How does a small helical protein hold on to a surface where greasy side chains lie right beside polar ones? Covering the first kind sheds water favorably, while covering the second can strand a group that needs a hydrogen bond. The target here, a glyoxalase/bleomycin resistance protein/dioxygenase from Kangiella, posed that problem to a 65-residue minibinder. All structures and outcomes below were computed, not measured.

Target: MSDNNNQPKAPIAHLVCSPCNEAIEFYKKAFNAEEIQKIPSPDGKKVMHACLKLDGGFIFLVDDFPEFNPDGKSLSPQSLGGSCVTIHRQVEDCDVAFKKAIDAGAKARMEPEDTFWGDRYGALIDPFGHHWSIAHHIRDVSEDEIDKFMKNEFTEKC

Starting binder: SKYEEVQLNYDAAMDTWFGGLLRYLKANGIKLDDANESDDPTVQENLAEIKHIEDFFEKEFKKLQ

The two are predicted to dock like this:
Amino acid sequence: MSDNNNQPKAPIAHLVCSPCNEAIEFYKKAFNAEEIQKIPSPDGKKVMHACLKLDGGFIFLVDDFPEFNPDGKSLSPQSLGGSCVTIHRQVEDCDVAFKKAIDAGAKARMEPEDTFWGDRYGALIDPFGHHWSIAHHIRDVSEDEIDKFMKNEFTEKC
Amino acid sequence: SKYEEVQLNYDAAMDTWFGGLLRYLKANGIKLDDANESDDPTVQENLAEIKHIEDFFEKEFKKLQ
Repeated sequence: MSDNNNQPKAPIAHLVCSPCNEAIEFYKKAFNAEEIQKIPSPDGKKVMHACLKLDGGFIFLVDDFPEFNPDGKSLSPQSLGGSCVTIHRQVEDCDVAFKKAIDAGAKARMEPEDTFWGDRYGALIDPFGHHWSIAHHIRDVSEDEIDKFMKNEFTEKC
Repeated sequence: SKYEEVQLNYDAAMDTWFGGLLRYLKANGIKLDDANESDDPTVQENLAEIKHIEDFFEKEFKKLQ
């Protein structure tokens, strides 16, 4: 990791994944993630911390350890019945990246489509219940063009 | 650098696991100074896991020397 005094440091998402060893292998296959660090539990069955490099940044992973929470609750998407965060990936080719994730086991929530704001965009849920969006830029869209689109959509439908 | 990557991961792992211990101690009315002598099995397991993390990173930092 390079420390650049003139740049703010990006947030790092910390995902609870169960089983985390399987999640690591999924993200390597689906997103070309690179395993930077992995700390197995002493018995080797869980992951206490992992760091993957992804798209020039990092994500952290941890297994589900509800026994160490005061209320005994797990924070994995399976235990919560969903996830409220979507992690966005800006990529070179949305269709290629999206297909790679699907082939690795993700499920489409929205197939890639051209959007009125100038991106090609798709959304998916991974096998561990985390939500991802994938996009690439296809054209610049001016504020005037967006305003005209939004005005047309709402005015005509009223 | 490689050193900065190891340091980032050490800090993140310690923040997670030591932070978890601190939240547990507070929720159960146990002072940090009393944690080592606590008979709460969760506290003792947490301390062992923190020790495991510290031992892991001691080795990682030595690889950079």

The binder's first and third helices lay across target strands carrying Q37, I39, M48, H49, F58 and F60, and reached the target's loop residue P42 and helical F68. Each mutant was built on the current lead, initially the starting binder, and replaced it only if it fared better.

The binder with W17F+F57Y was predicted to bind about as avidly as the current lead, which stayed. At binder position 17, phenylalanine kept the contacts with target M48, F65 and F68 but lacked tryptophan's ring NH, which had hydrogen-bonded to the M48 backbone. The binder's Y57 gained a hydrogen bond to target Q37, so losses and gains may have cancelled.

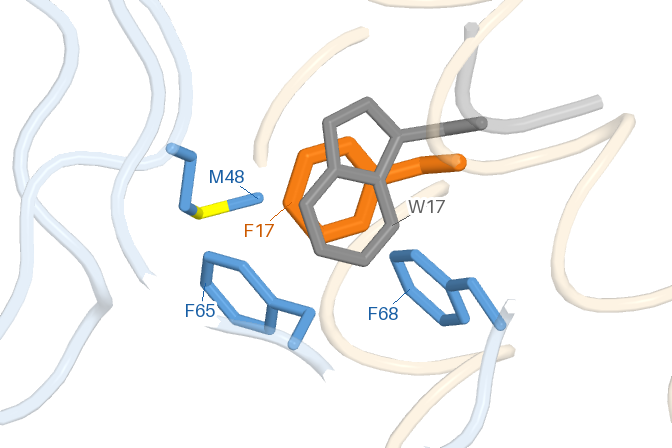
W17F beside target M48, F65 and F68, with the old side chain gray, the new one orange and target residues blue. Here and below, any dashes link polar atoms that lie close in one sampled model; a bond that most other predictions lack is treated as absent in the text.

In silico, L8Y+E45A+E49D lowered affinity. The binder's L8 had nestled among target I12, F58 and F60, whereas tyrosine gave up F58 and reached M1. The shortened binder residue 49 lost target F68, although A45 still touched it. Either loss of nonpolar contact could have mattered.

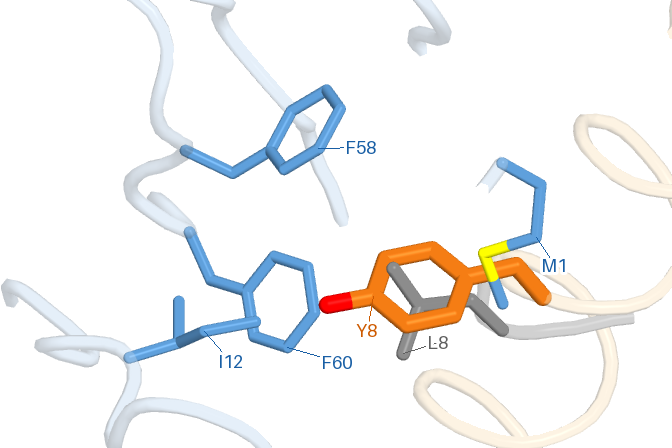
L8Y with target M1, I12, F58 and F60.

With A13I+A27M+E49L, the binder was expected to bind better, and this mutant became the current lead. Binder I13 added target I39 and M48 to alanine's contact with H49, while M27 lost steady contact with target P70. Binder L49 kept target M48 and F68 and added P42. Removing a carboxylate from such greasy company made chemical sense, but the three changes shared the credit.

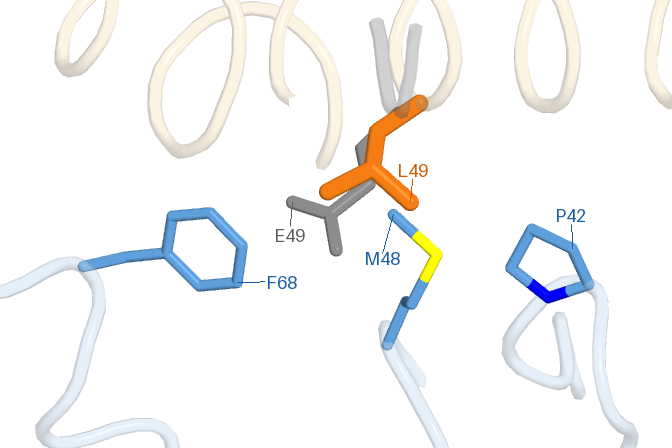
E49L with target P42, M48 and F68.

The modelled grip of the E4H+I13L variant loosened greatly. Binder residue 4 had no steady partner before or after, and L13 met the same target I39, M48 and H49 as isoleucine had. The contacts did not explain the drop.

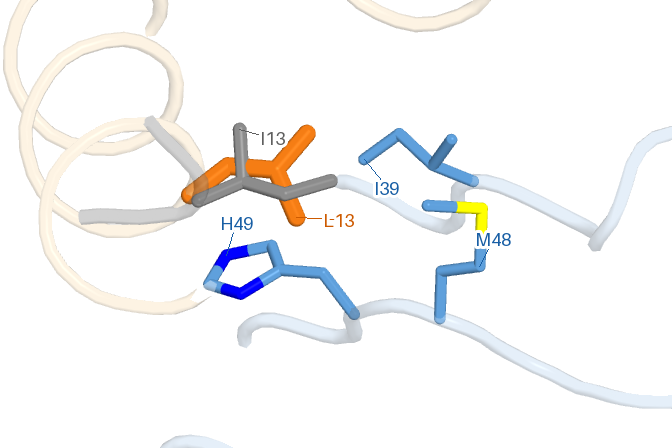
I13L with target I39, M48 and H49.

Summed up briefly, the prediction for E4Q+N9L was far worse. The binder's N9 had sat against target Q37 and C51 and hydrogen-bonded to H49, which leucine's side chain cannot do. The mutant could not be placed reliably on the target, so blaming that missing bond was only a guess.

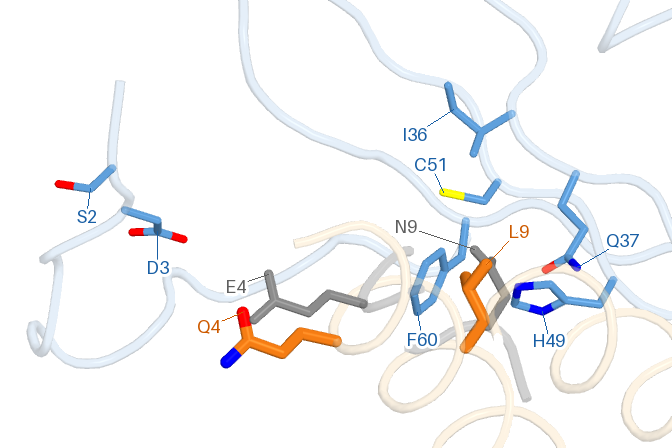
N9L and E4Q with target residues including D3, Q37, H49 and C51.

The binder with S1K+E5F was predicted to bind far less avidly than the current lead. Binder residue 1 stayed out of contact, and F5 added target F58 to glutamate's contact with I36. However, binder L8 lost target I12, and binder E60 lost a hydrogen bond to target Q37. The ring may have gained its contact by displacing others.

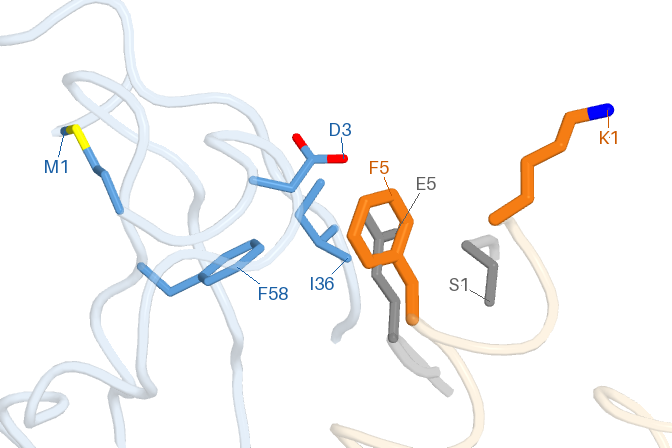
E5F and S1K with target M1, D3, I36 and F58.

Computed affinity fell sharply with I13M+E45Q+E60D. Each new binder residue kept its predecessor's target partners: M13 had I39, M48 and H49, Q45 had F68, and D60 hydrogen-bonded to Q37. Nothing in these contacts accounted for the result.

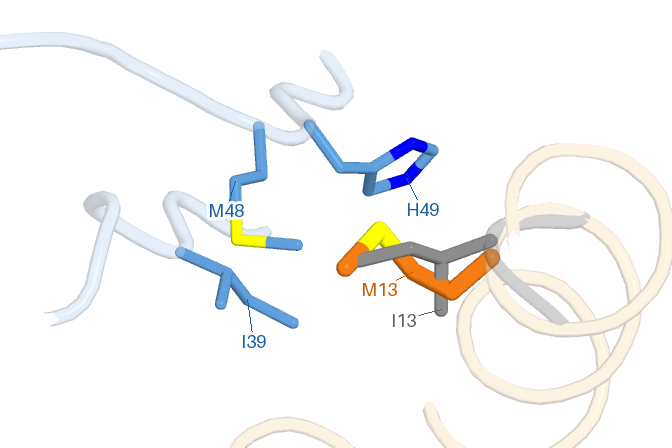
I13M with target I39, M48 and H49.

Given N46F+L49Y, the binder was expected to bind better, and both changes were carried forward. Binder F46 offered target F68 an aromatic ring in place of an amide. Binder Y49 kept leucine's contacts with target P42, M48 and F68 and extended to S41. Broad rings plausibly covered this largely nonpolar patch more fully, though neither was tested alone.

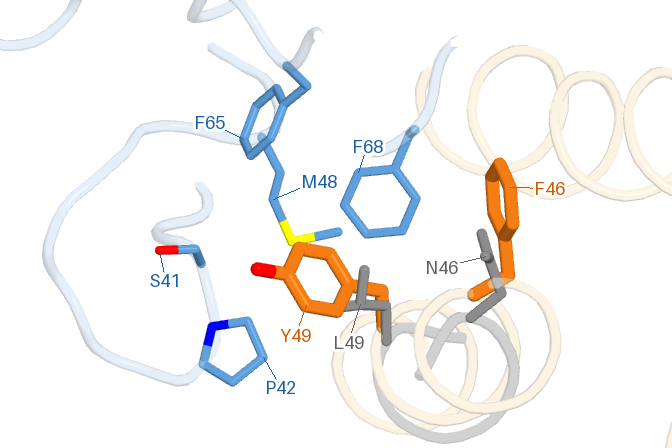
L49Y and N46F with target S41, P42, M48, F65 and F68.

The predicted grip of the E45V+F46M variant loosened. Both binder positions still touched target F68. Methionine may have matched that ring less well than phenylalanine did, or valine, a poor helix former, may have unsettled the third helix.

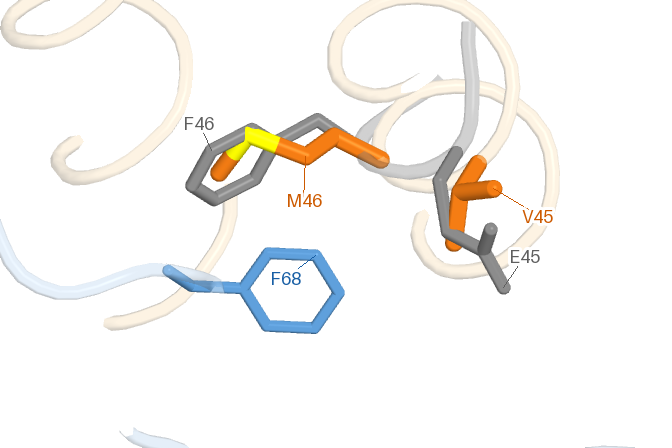
E45V and F46M with target F68.

The computed verdict on E45F+F56Y+E60R was far worse. Binder F45 left target F68 for F65 and E67, and binder Y49 lost F68 too. Binder Y56 kept target I39 and gained a hydrogen bond to Q37, while R60 lost glutamate's bond and only grazed that residue. Another ring near F68 may have disturbed those already there.

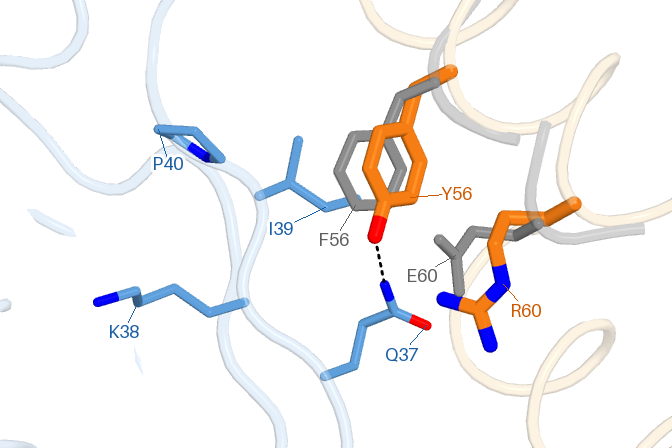
F56Y and E60R with target Q37, K38, I39 and P40.

The binder with I13A+M27A was predicted to bind more avidly than the current lead, and replaced it. Binder A13 retreated from target I39 and M48 to touch only H49, while A27 met target P70, as methionine had in the outgoing lead. Elsewhere, the binder's Y24 gained target P70, its T42 gained F68 and its Y49 gained F65, suggesting that less bulk let the helices settle. Since both changes restored starting residues, the earlier gain from A13I+A27M+E49L had probably come from E49L.

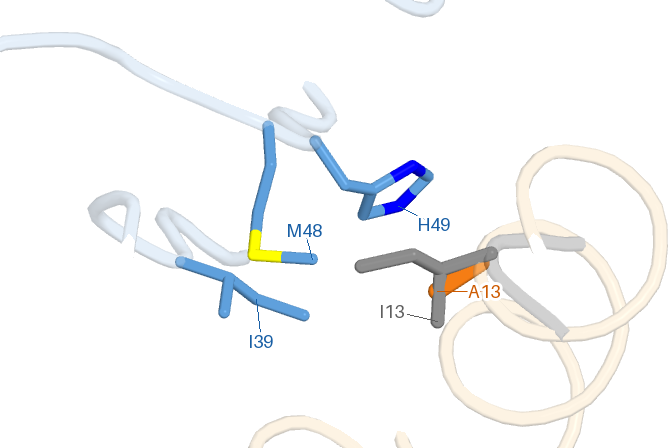
I13A with target I39, M48 and H49.

In silico, E4R+N9E+A27M lowered affinity steeply. Binder R4 found no steady partner, and M27 kept target P70. Binder E9 still hydrogen-bonded to target H49, but binder E5 lost target I36, and binder L8 lost F58 and F60. The longer, charged residue at 9 may have levered this end of the helix away.

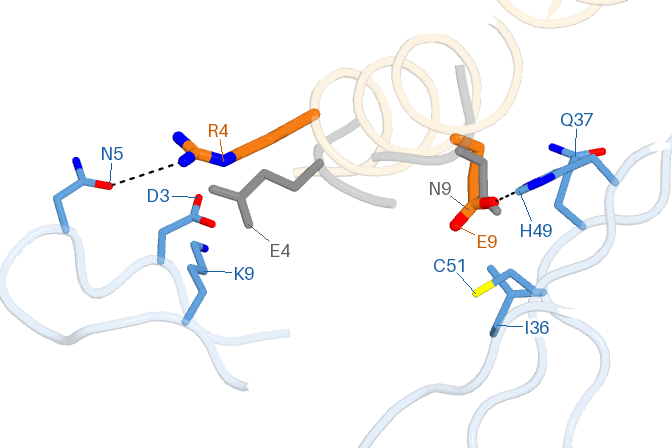
N9E and E4R with target residues including D3, Q37, H49 and C51.

With A12P+W17Y+F46Y, the binder was expected to bind far worse. Binder P12 added target H49 to its contact with F60, and Y17 kept the bond to the M48 backbone but lost F65. Binder Y46 gained a bond to the backbone of target F68, yet the binder's Y24 and A27 lost target P70. Proline, which lacks the backbone NH that a helix needs, was a natural suspect.

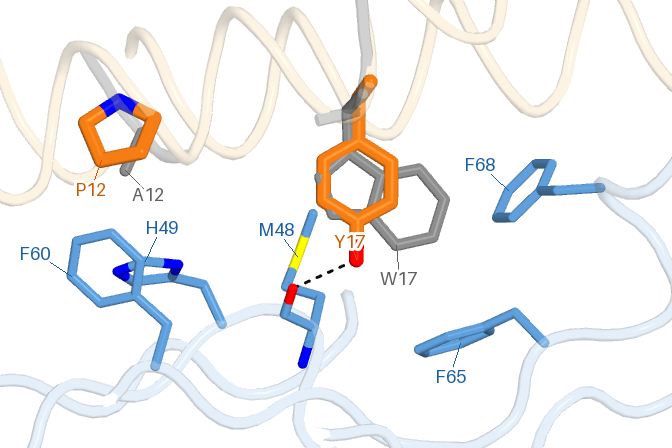
W17Y and A12P with target M48, H49, F60, F65 and F68.

The modelled grip of the E4Q+A13M variant loosened. Binder Q4 merely brushed target N5, while M13 reached beyond target H49 to I39 and M48. Again, a larger residue at 13 touched more without evident benefit, perhaps because space there was tight.

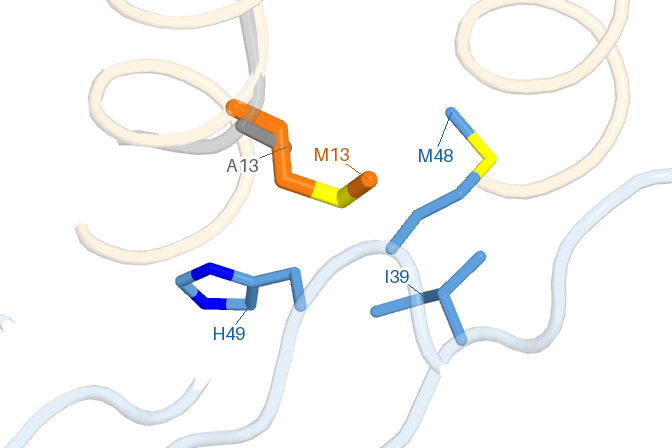
A13M with target I39, M48 and H49.

In short, the prediction for N9Q+F46D+E60K was far worse. Binder Q9 kept the hydrogen bond to target H49, but binder E5 and L8 lost the same contacts as with N9E, hinting that length mattered even without charge. Binder D46 also put a carboxylate against target F68, and a new bond from binder K60 to target Q37 did not rescue the mutant.

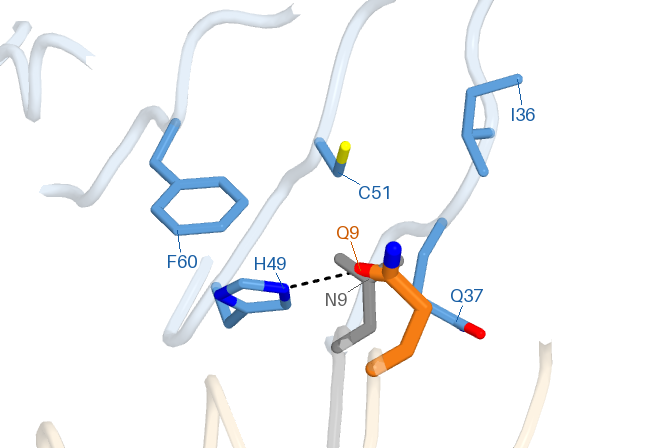
N9Q with target I36, Q37, H49, C51 and F60.

The binder with H52M+I53W was predicted to bind much less avidly than the current lead. Binder M52 touched target P40, P42 and M48 but lost histidine's hydrogen bond to the P40 backbone. Binder W53 hardly reached target M48, on which isoleucine had rested. A lost polar anchor and an ill-fitting ring could both have contributed.

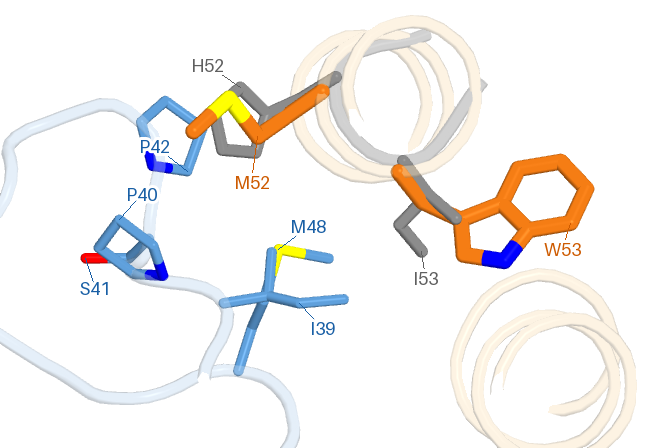
H52M and I53W with target I39, P40, S41, P42 and M48.

Computed affinity fell with E4R+Y49R+E60K. Binder R4 had no steady partner, and K60 only skimmed target Q37, as glutamate had. Binder R49 kept target P42, M48 and F68 but lost S41 and F65, consistent with a flexible, charged chain covering this patch less well than tyrosine.

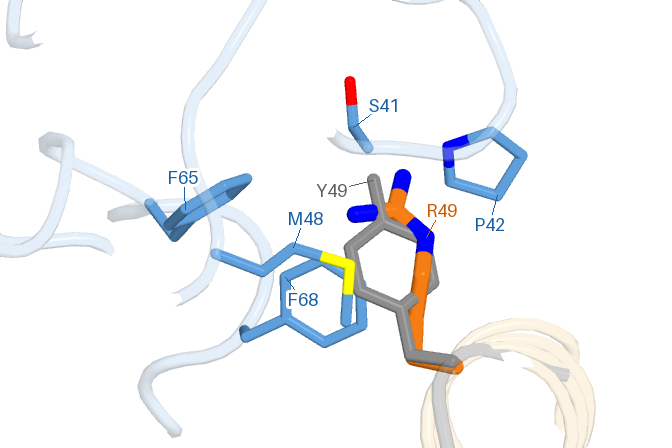
Y49R with target S41, P42, M48, F65 and F68.

With E5I+F57V, the binder was expected to bind worse. Binder I5 made only glancing contact with target I36 and F58, where glutamate had rested on I36. Binder V57 lost target Q37 and scarcely met I39, so it was probably too short to replace the ring.

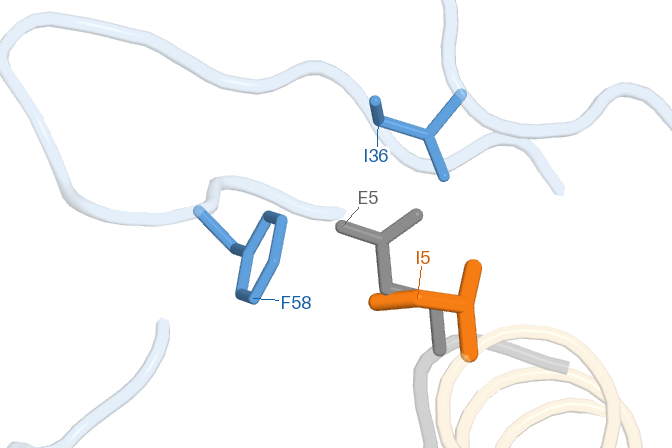
E5I with target I36 and F58.

The best design overall was the lead produced by I13A+M27A. It differed from the start only by N46F+E49Y, yet was predicted to bind far better, with a confidently modelled interface.

Final binder: SKYEEVQLNYDAAMDTWFGGLLRYLKANGIKLDDANESDDPTVQEFLAYIKHIEDFFEKEFKKLQ

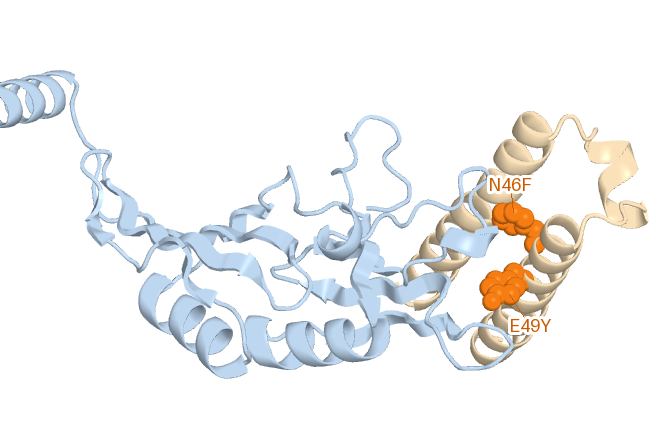
The whole final complex, with the target pale blue, the binder pale orange and side chains that differ from the start as orange spheres.

What did this target want? Because every mutant combined changes, preferences at single positions remained inferences. The predictions favored aromatic cover for the target patch around P42, M48, F65 and F68, supplied by binder F46 and Y49 alongside W17. Over the target's strands they favored a leucine at binder position 8 against I12, F58 and F60, an isoleucine at 53 against M48, and phenylalanines at 56 and 57 against Q37 and I39.

They also favored keeping well-fitted polar groups, namely binder N9 for target H49 and binder H52 for the target's P40 backbone, with small alanines at binder positions 12, 13 and 27. They argued against charge at 46 or 49, a longer or nonpolar residue at 9, proline within the first helix, and large rings at 5, 45 or 53. An added contact or hydrogen bond was no guarantee of better predicted binding, especially when others were lost to make it.